# Mutations in a minibinder designed against a bacterial cupin

The target was a bacterial cupin.

Target sequence: MAGVQSRDFGSPDETRTPDKTRVDLVRMGGTTVGRFTFEPGWRWSECIKPVAGTDSCNARHVGIVHSGRLGVRHDDGTELDLNAGDAYVIEPGHDAWVIGDERFVAFEFESRAAEEYAKG

Starting binder sequence: NQRERAEERARFENDFQFFMDLYRASKRTYQEALETGEASPETVARYARDMEKMDATRERFERRRAALQ

Folding the sequences together gives this model.
Amino acid sequence: MAGVQSRDFGSPDETRTPDKTRVDLVRMGGTTVGRFTFEPGWRWSECIKPVAGTDSCNARHVGIVHSGRLGVRHDDGTELDLNAGDAYVIEPGHDAWVIGDERFVAFEFESRAAEEYAKG
Amino acid sequence: NQRERAEERARFENDFQFFMDLYRASKRTYQEALETGEASPETVARYARDMEKMDATRERFERRRAALQ
Repeated sequence: MAGVQSRDFGSPDETRTPDKTRVDLVRMGGTTVGRFTFEPGWRWSECIKPVAGTDSCNARHVGIVHSGRLGVRHDDGTELDLNAGDAYVIEPGHDAWVIGDERFVAFEFESRAAEEYAKG
Repeated sequence: NQRERAEERARFENDFQFFMDLYRASKRTYQEALETGEASPETVARYARDMEKMDATRERFERRRAALQ
């Protein structure tokens, strides 16, 4: 395994394109990094919920906003706007939506150790 | 026609792959809640209900995939 690795999101290992959404995934050894792109008008409960089948998003997100703005509402009543340059954690149980006319772009992180434990 | 069938299969695979990403993430959330005990019983019950719904959705995707062969 190389001591340093890099990947170009212009050439992802996998891509997902649900409604108004693009997710690009790159893998480097046991590490996965995702680039999330949401178009104006995107809302999790409209664009993703029909595929997910849950009342709210139950994934935990850790990331950094590249550009655009995203509103997030957690089921506990907490609500925040995420702006370019922000680091964020979104706990399970949330809805989210793109604010304004600029697409939202963010990078999110996952490690191989977490993937191995999830497989069980 | 062939083009319509190919487009249908491509859309299906795109949706199923994305659903499986959500499924794995949601399952991880539920398993961690069970293991750590930090979430309220009410929250754990909600995660369990969501996983039941997602299990049913997974079965529907799998049946559709078999039918599309």

Every structure and effect on binding described here was computed rather than measured.

## Round 1: Asn14Ser and Arg28His

The starting design, the first baseline, received Asn14Ser and Arg28His in helix 1. Asn14 had grazed target Arg16, Thr17 and Pro18, and Arg28 had formed a salt bridge with target Glu110. In this model, the pair appeared to leave the binder no better or worse at binding, and it was not kept. Ser14 brushed target Arg16 and Thr17, while His28 had no lasting contact, suggesting that the salt bridge contributed little.

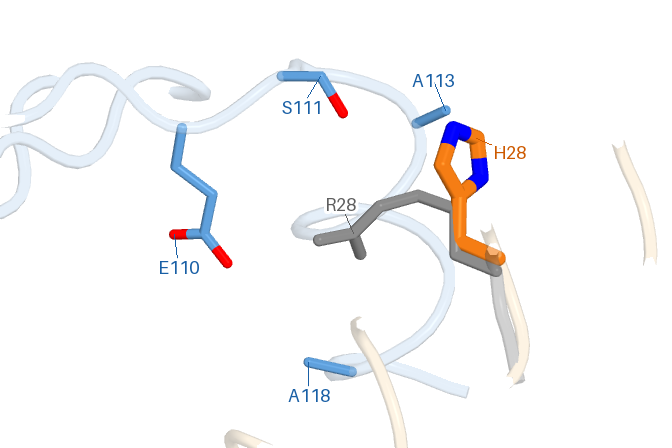
Arg28His near target Glu110 and Ser111, with the old side chain gray, the new one orange and target residues blue. In every panel, a dashed line is a polar contact in that particular model; the text counts only contacts that most of the models share.

## Round 2: Arg46Trp

Arg46Trp replaced a helix 2 residue that had only skimmed target Gly93. The variant probably bound worse, according to the prediction, and was dropped. It could not be placed reliably on the target, so no contacts explained the decline.

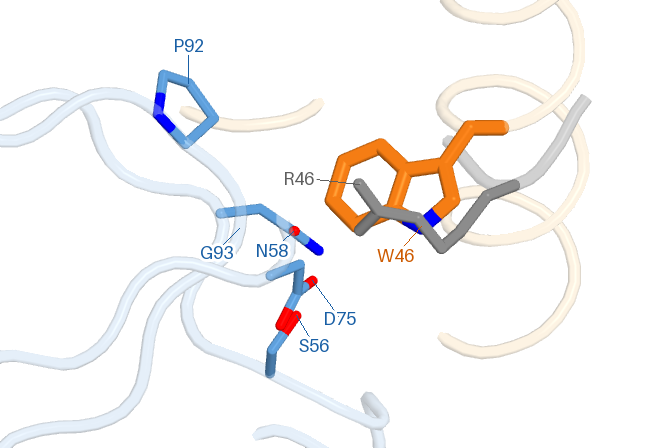
Arg46Trp near target Asn58, Asp75 and Gly93.

## Round 3: Phe18Leu

Phe18Leu removed a helix 1 ring that had rested against target Arg16, Pro18 and Ile48. Following this mutation, the binder was predicted to bind about as tightly as the baseline, which stayed in place. Leu18 met target Arg16, Pro18 and Val51, and binder Arg28 lost its salt bridge. A smaller hydrophobic side chain apparently sufficed here.

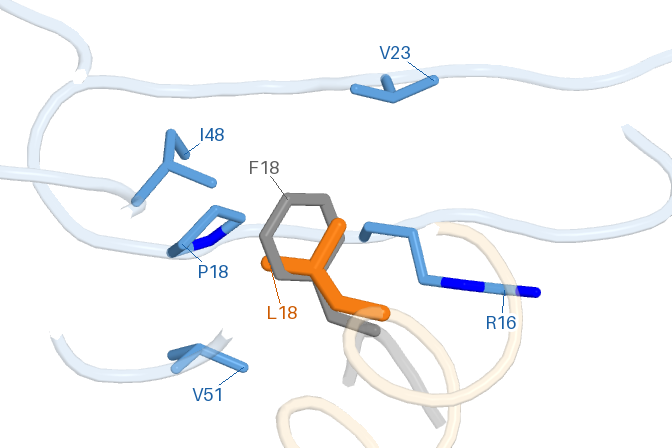
Phe18Leu among target Arg16, Pro18, Ile48 and Val51.

## Round 4: Asn14Ser and Thr57Gln

Asn14Ser, at the fringe of target Arg16 to Pro18, was combined with Thr57Gln in helix 2, where threonine had scarcely reached target Val51. The variant behaved computationally as a greatly improved binder and became the baseline. Gln57 hydrogen-bonded to the backbone of target Pro50 and Val51, while Ser14 made only light contact. Glutamine's longer reach plausibly helped, although neither mutation was tested alone.

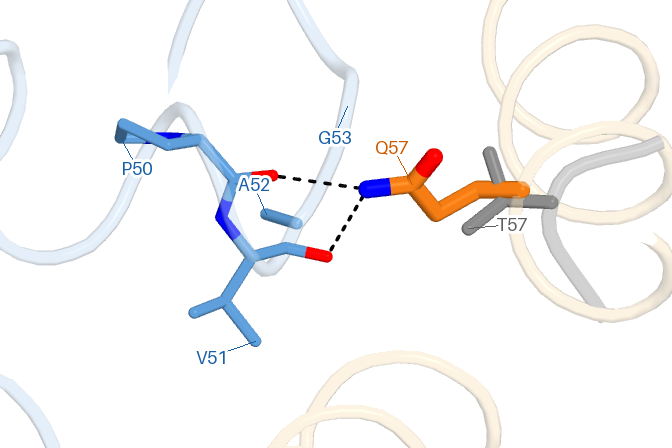
Thr57Gln beside target Pro50 and Val51.

## Round 5: Phe19Ile and Leu22Phe

Phe19Ile and Leu22Phe altered helix 1, where Phe19 had covered target Val51 and Ala52, and Leu22 had leaned on the same alanine. Relative to the baseline, the pair was predicted to be highly detrimental to binding and was discarded. No dependable complex emerged. The new shapes may have fitted this hydrophobic patch poorly, but their effects could not be separated.

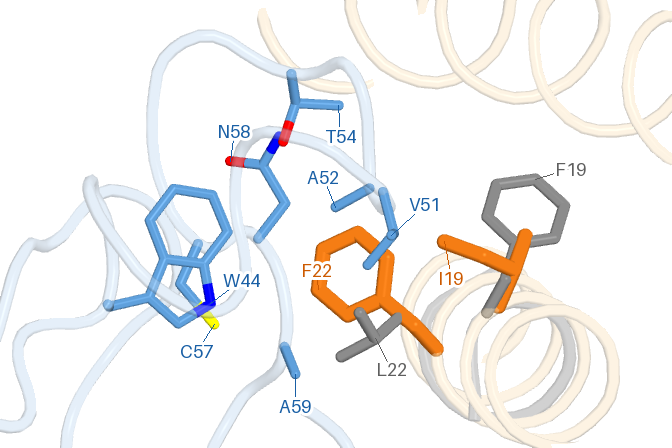
Phe19Ile and Leu22Phe near target Trp44, Val51 and Ala52.

## Round 6: Asp50Lys and Met54Tyr

Asp50Lys and Met54Tyr changed helix 2. Asp50 had touched target Thr54 and hydrogen-bonded to target Asn58, close to the like charge of target Asp55. Met54 had lain against target Ala52 and Thr54. In silico, affinity declined steeply, and the baseline stood. The binding geometry was uncertain, but a lost hydrogen bond or a bulky ring might have outweighed any relief of charge repulsion.

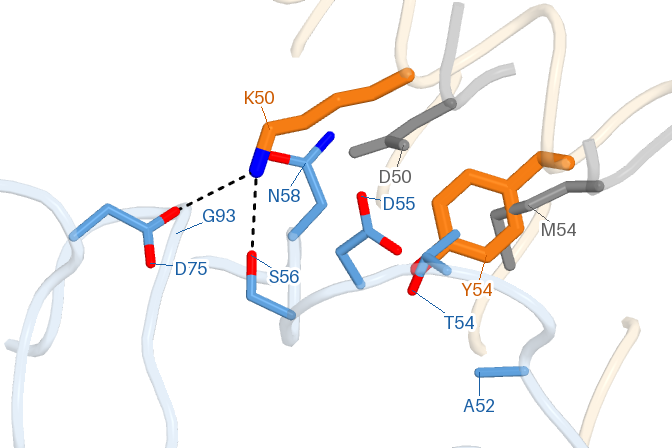
Asp50Lys and Met54Tyr near target Ala52, Thr54, Asp55 and Asn58.

## Round 7: Phe18Tyr

Phe18Tyr added a hydroxyl to the binder ring that contacted target Arg16, Pro18 and Ile48. In this model, the mutation appeared to leave the binder better at binding, and it joined the baseline. Tyr18 kept those contacts and also reached target Val23, while binder Gln17 gained a hydrogen bond to target Arg16. Tyrosine probably filled the site more fully than phenylalanine or leucine.

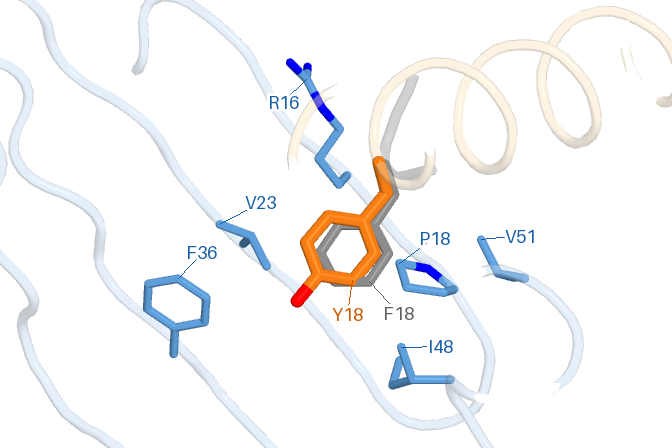
Phe18Tyr among target Arg16, Pro18, Val23 and Ile48.

## Round 8: Arg46Tyr

Arg46Tyr replaced a binder arginine that, in this baseline, hydrogen-bonded to target Asn58 and formed a salt bridge with target Asp75. The modelled variant probably bound far worse and was rejected. Tyr46 lay against target Asn58 and still bonded to it, but the salt bridge was gone. Binder Gln17 and Thr29 also lost hydrogen bonds, and Tyr18 left target Val23. As tryptophan had also fared poorly, the site seemed to prefer a flexible cation to a ring.

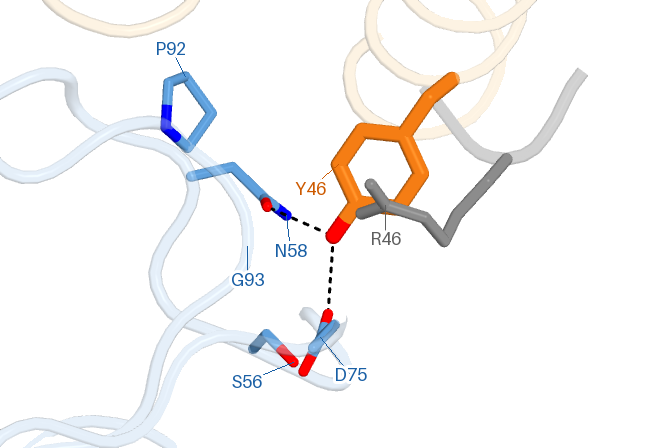
Arg46Tyr near target Ser56, Asn58 and Asp75.

## Round 9: Gln17His and Leu22Tyr

Gln17His and Leu22Tyr changed helix 1 residues that had, respectively, hydrogen-bonded to target Arg16 and touched target Ala52. Following these mutations, the binder was expected to bind less tightly, and neither was retained. His17 touched target Arg16 without the hydrogen bond. Tyr22 reached target Trp44 and spread along the nearby loop, bonding to target Thr54 and the backbone of Ser56 and Asn58. However, binder Ala25 and Thr29 lost contacts, and binder Asp21 approached the like-charged target Glu14. The larger ring may have gained its contacts at its neighbors' expense.

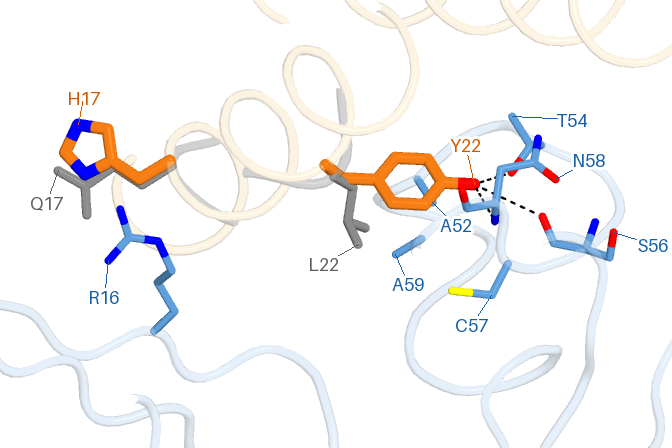
Gln17His and Leu22Tyr near target Arg16, Ala52, Thr54 and Asn58.

## Round 10: Asp15Glu and Gln17Thr

Asp15Glu and Gln17Thr were made in helix 1, where Asp15 had abutted target Val51 and Gln17 had bonded to target Arg16. The variant behaved in the model as a severely compromised binder and was set aside. Both new residues touched the same partners, but Thr17 of the binder made no hydrogen bond. Binder Ser14 lost the bonds to target Thr17 that it had in the baseline, and binder Tyr47 left target Asn58. A weakened polar network was a plausible cause.

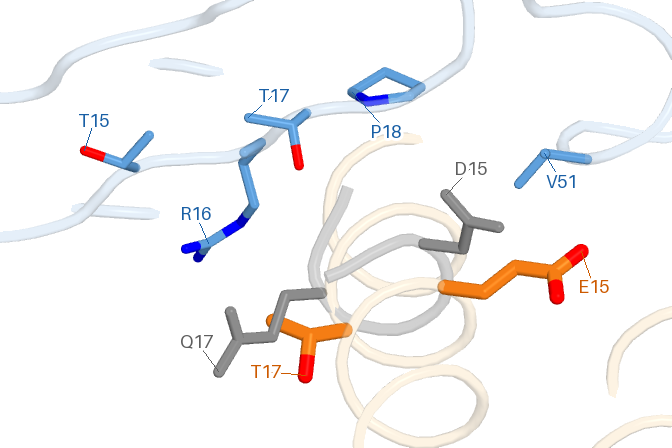
Asp15Glu and Gln17Thr near target Arg16, Thr17 and Val51.

## Round 11: Asp21Ala and Phe61Val

Asp21Ala replaced the helix 1 salt-bridge partner of target Arg16, and Phe61Val replaced a helix 2 ring lying on target Val51. Relative to the baseline, the pair was predicted to be very harmful to binding and was not adopted. The complex could not be modelled with confidence. Losing the charge, the ring or both could have been responsible.

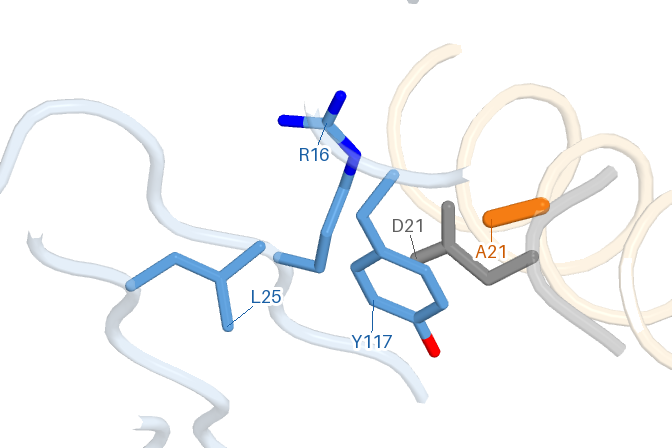
Asp21Ala near target Arg16, Leu25 and Tyr117.

## Round 12: Ser14Gln and Asp21Gln

The binder next received Ser14Gln and Asp21Gln. Ser14 had hydrogen-bonded to the backbone and side chain of target Thr17, and Asp21 had paired with target Arg16. In silico, affinity fell far below that of the baseline, which was retained. The binder shifted: Gln14 kept only the side-chain bond, and Gln21 bonded to target Glu14 in place of the salt bridge. Binder Tyr18, Ala25 and Thr29 also lost contacts, suggesting that one or both replaced residues had held helix 1 in position.

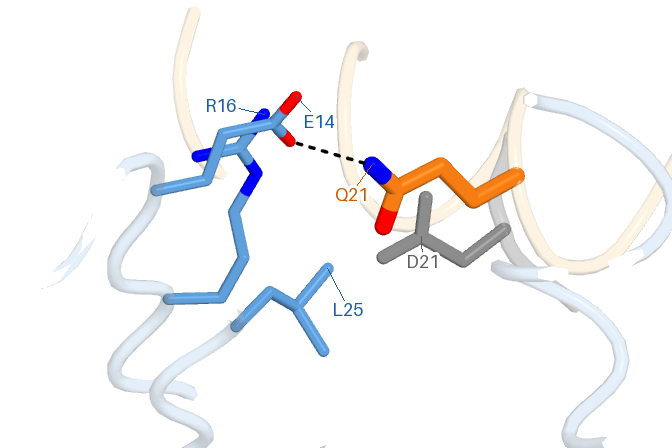
Asp21Gln near target Glu14, Arg16 and Leu25.

## Round 13: Ser14Phe

Ser14Phe alone replaced the binder serine bonded to target Thr17. In this model, it appeared to leave the binder much worse at binding, and serine stayed. Phe14 lay against target Arg16 and Thr17 without hydrogen bonds. Binder Arg46 and Asp50 gained contacts, but Gln17, Tyr18 and Ala25 each lost some. A small polar side chain seemed better suited to approaching the target backbone.

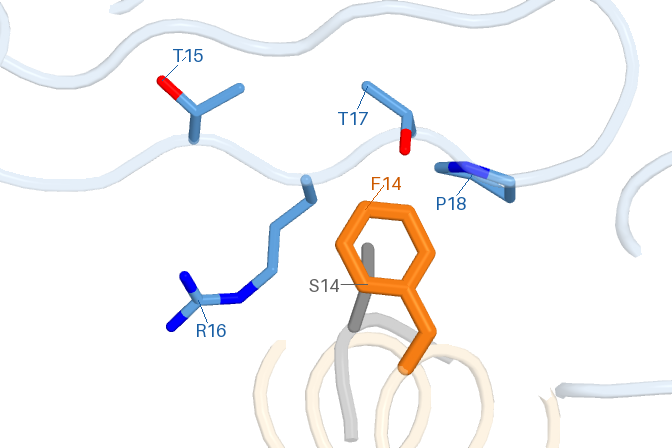
Ser14Phe beside target Arg16, Thr17 and Pro18.

## Round 14: Phe61Val

Phe61Val was now tested alone, shortening the binder side chain that had covered target Val51. By prediction, the variant probably bound far worse, and it was dropped. Val61 had no persistent target contact, presumably being too short. This mutation could thus have accounted for round 11, leaving the cost of Asp21Ala unknown.

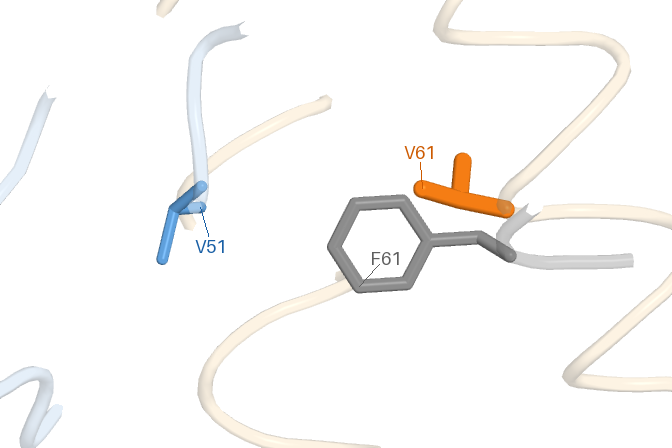
Phe61Val opposite target Val51.

## Round 15: Asn1Ser and Arg46Lys

Asn1Ser changed the binder's N-terminus, which had no stable target contact, and Arg46Lys changed the partner of target Asn58 and Asp75. Following these mutations, the binder was predicted to bind more tightly, and it became the baseline. Lys46 preserved both interactions and added a hydrogen bond to target Ser56, while Ser1 remained free. A better fit of lysine against this polar loop was the likelier explanation, though it was not tested separately.

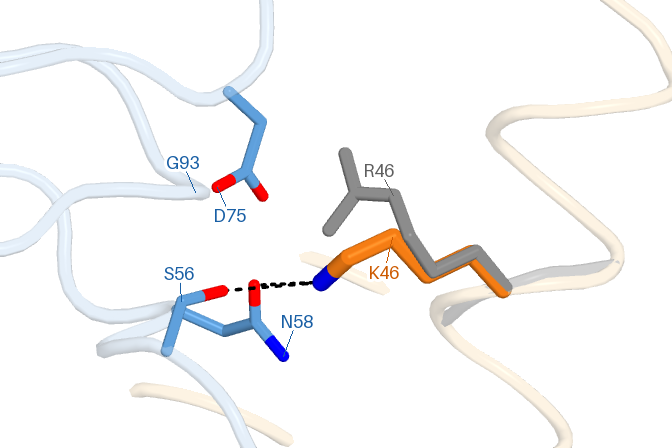
Arg46Lys near target Ser56, Asn58 and Asp75.

## Round 16: Leu22Phe and Lys46Arg

Leu22Phe enlarged the binder residue beside target Ala52, and Lys46Arg reverted the lysine bonded to target Ser56, Asn58 and Asp75. The variant behaved computationally as a badly compromised binder and was rejected. Phe22 touched target Ala52 and Ala59, but Arg46 merely grazed the target. Binder Asp21 gained contact with target Tyr117, while binder Ala25 and Thr29 lost interactions, as in round 9. A ring at position 22 may again have displaced its neighbors, although the reversion could also have contributed.

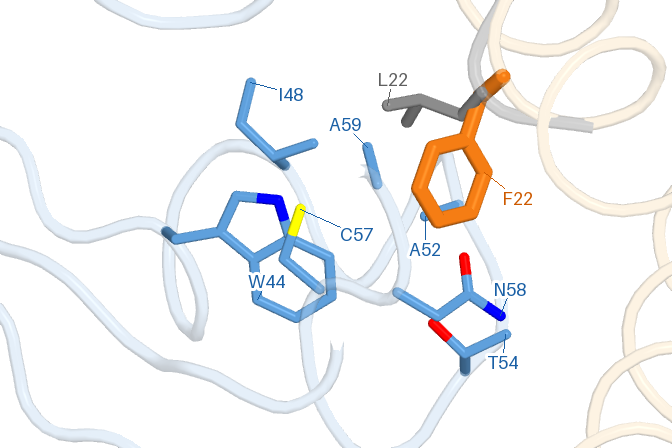
Leu22Phe near target Trp44, Ala52 and Ala59.

## Round 17: Met54Ile

Met54Ile introduced a branched side chain where binder Met54 had spanned target Ala52 and Thr54. Relative to the baseline, it was expected to be strongly detrimental to binding and was not kept. Ile54 touched only target Thr54, suggesting that methionine's length and flexibility mattered.

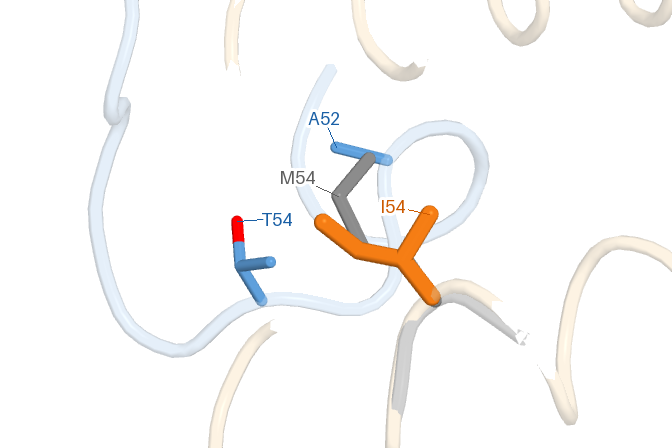
Met54Ile beside target Ala52 and Thr54.

## The final design and what the predictions favored

The best design came from round 15 and carried Asn1Ser, Asn14Ser, Phe18Tyr, Arg46Lys and Thr57Gln. It was predicted to bind far better than the starting design, with a confidently modelled interface.

Final binder sequence: SQRERAEERARFESDFQYFMDLYRASKRTYQEALETGEASPETVAKYARDMEKMDAQRERFERRRAALQ

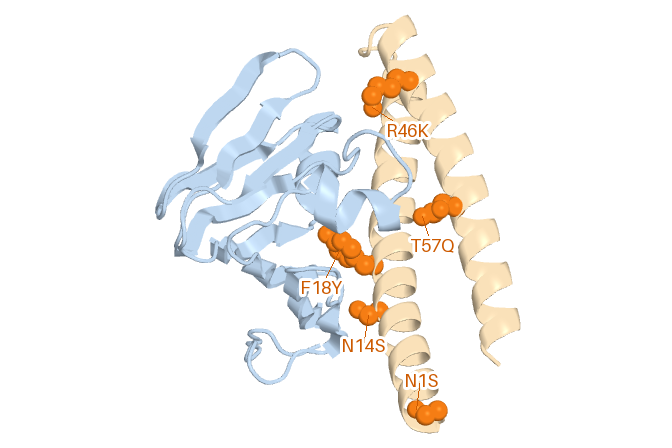
The final complex, with the target pale blue, the binder pale orange and side chains that differ from the start as orange spheres.

On binder helix 1, the predictions favored a small hydrogen-bonding residue (Ser14) against target Thr17 and a tyrosine (Tyr18) against target Arg16, Pro18, Val23 and Ile48. Binder Gln17 and the acidic Asp21 engaged target Arg16, while the hydrophobic Phe19 and Leu22 covered target Val51 and Ala52. These four were changed only in paired mutations, so their individual roles were less certain.

On helix 2, the predictions favored a flexible cation (Lys46) facing target Ser56, Asn58 and Asp75, an unbranched hydrophobic chain (Met54) across target Ala52 and Thr54, and a large ring (Phe61) on target Val51. Paired mutations also supported hydrogen bonds from binder Asp50 to target Asn58 and from binder Gln57 to the backbone of target Pro50 and Val51.

The predictions disfavored larger replacements for binder Ser14, rings at position 46, branching at 54, shortening at 61 and, more tentatively, rings at 22. Added bulk tended not to pay when it cost existing hydrogen bonds.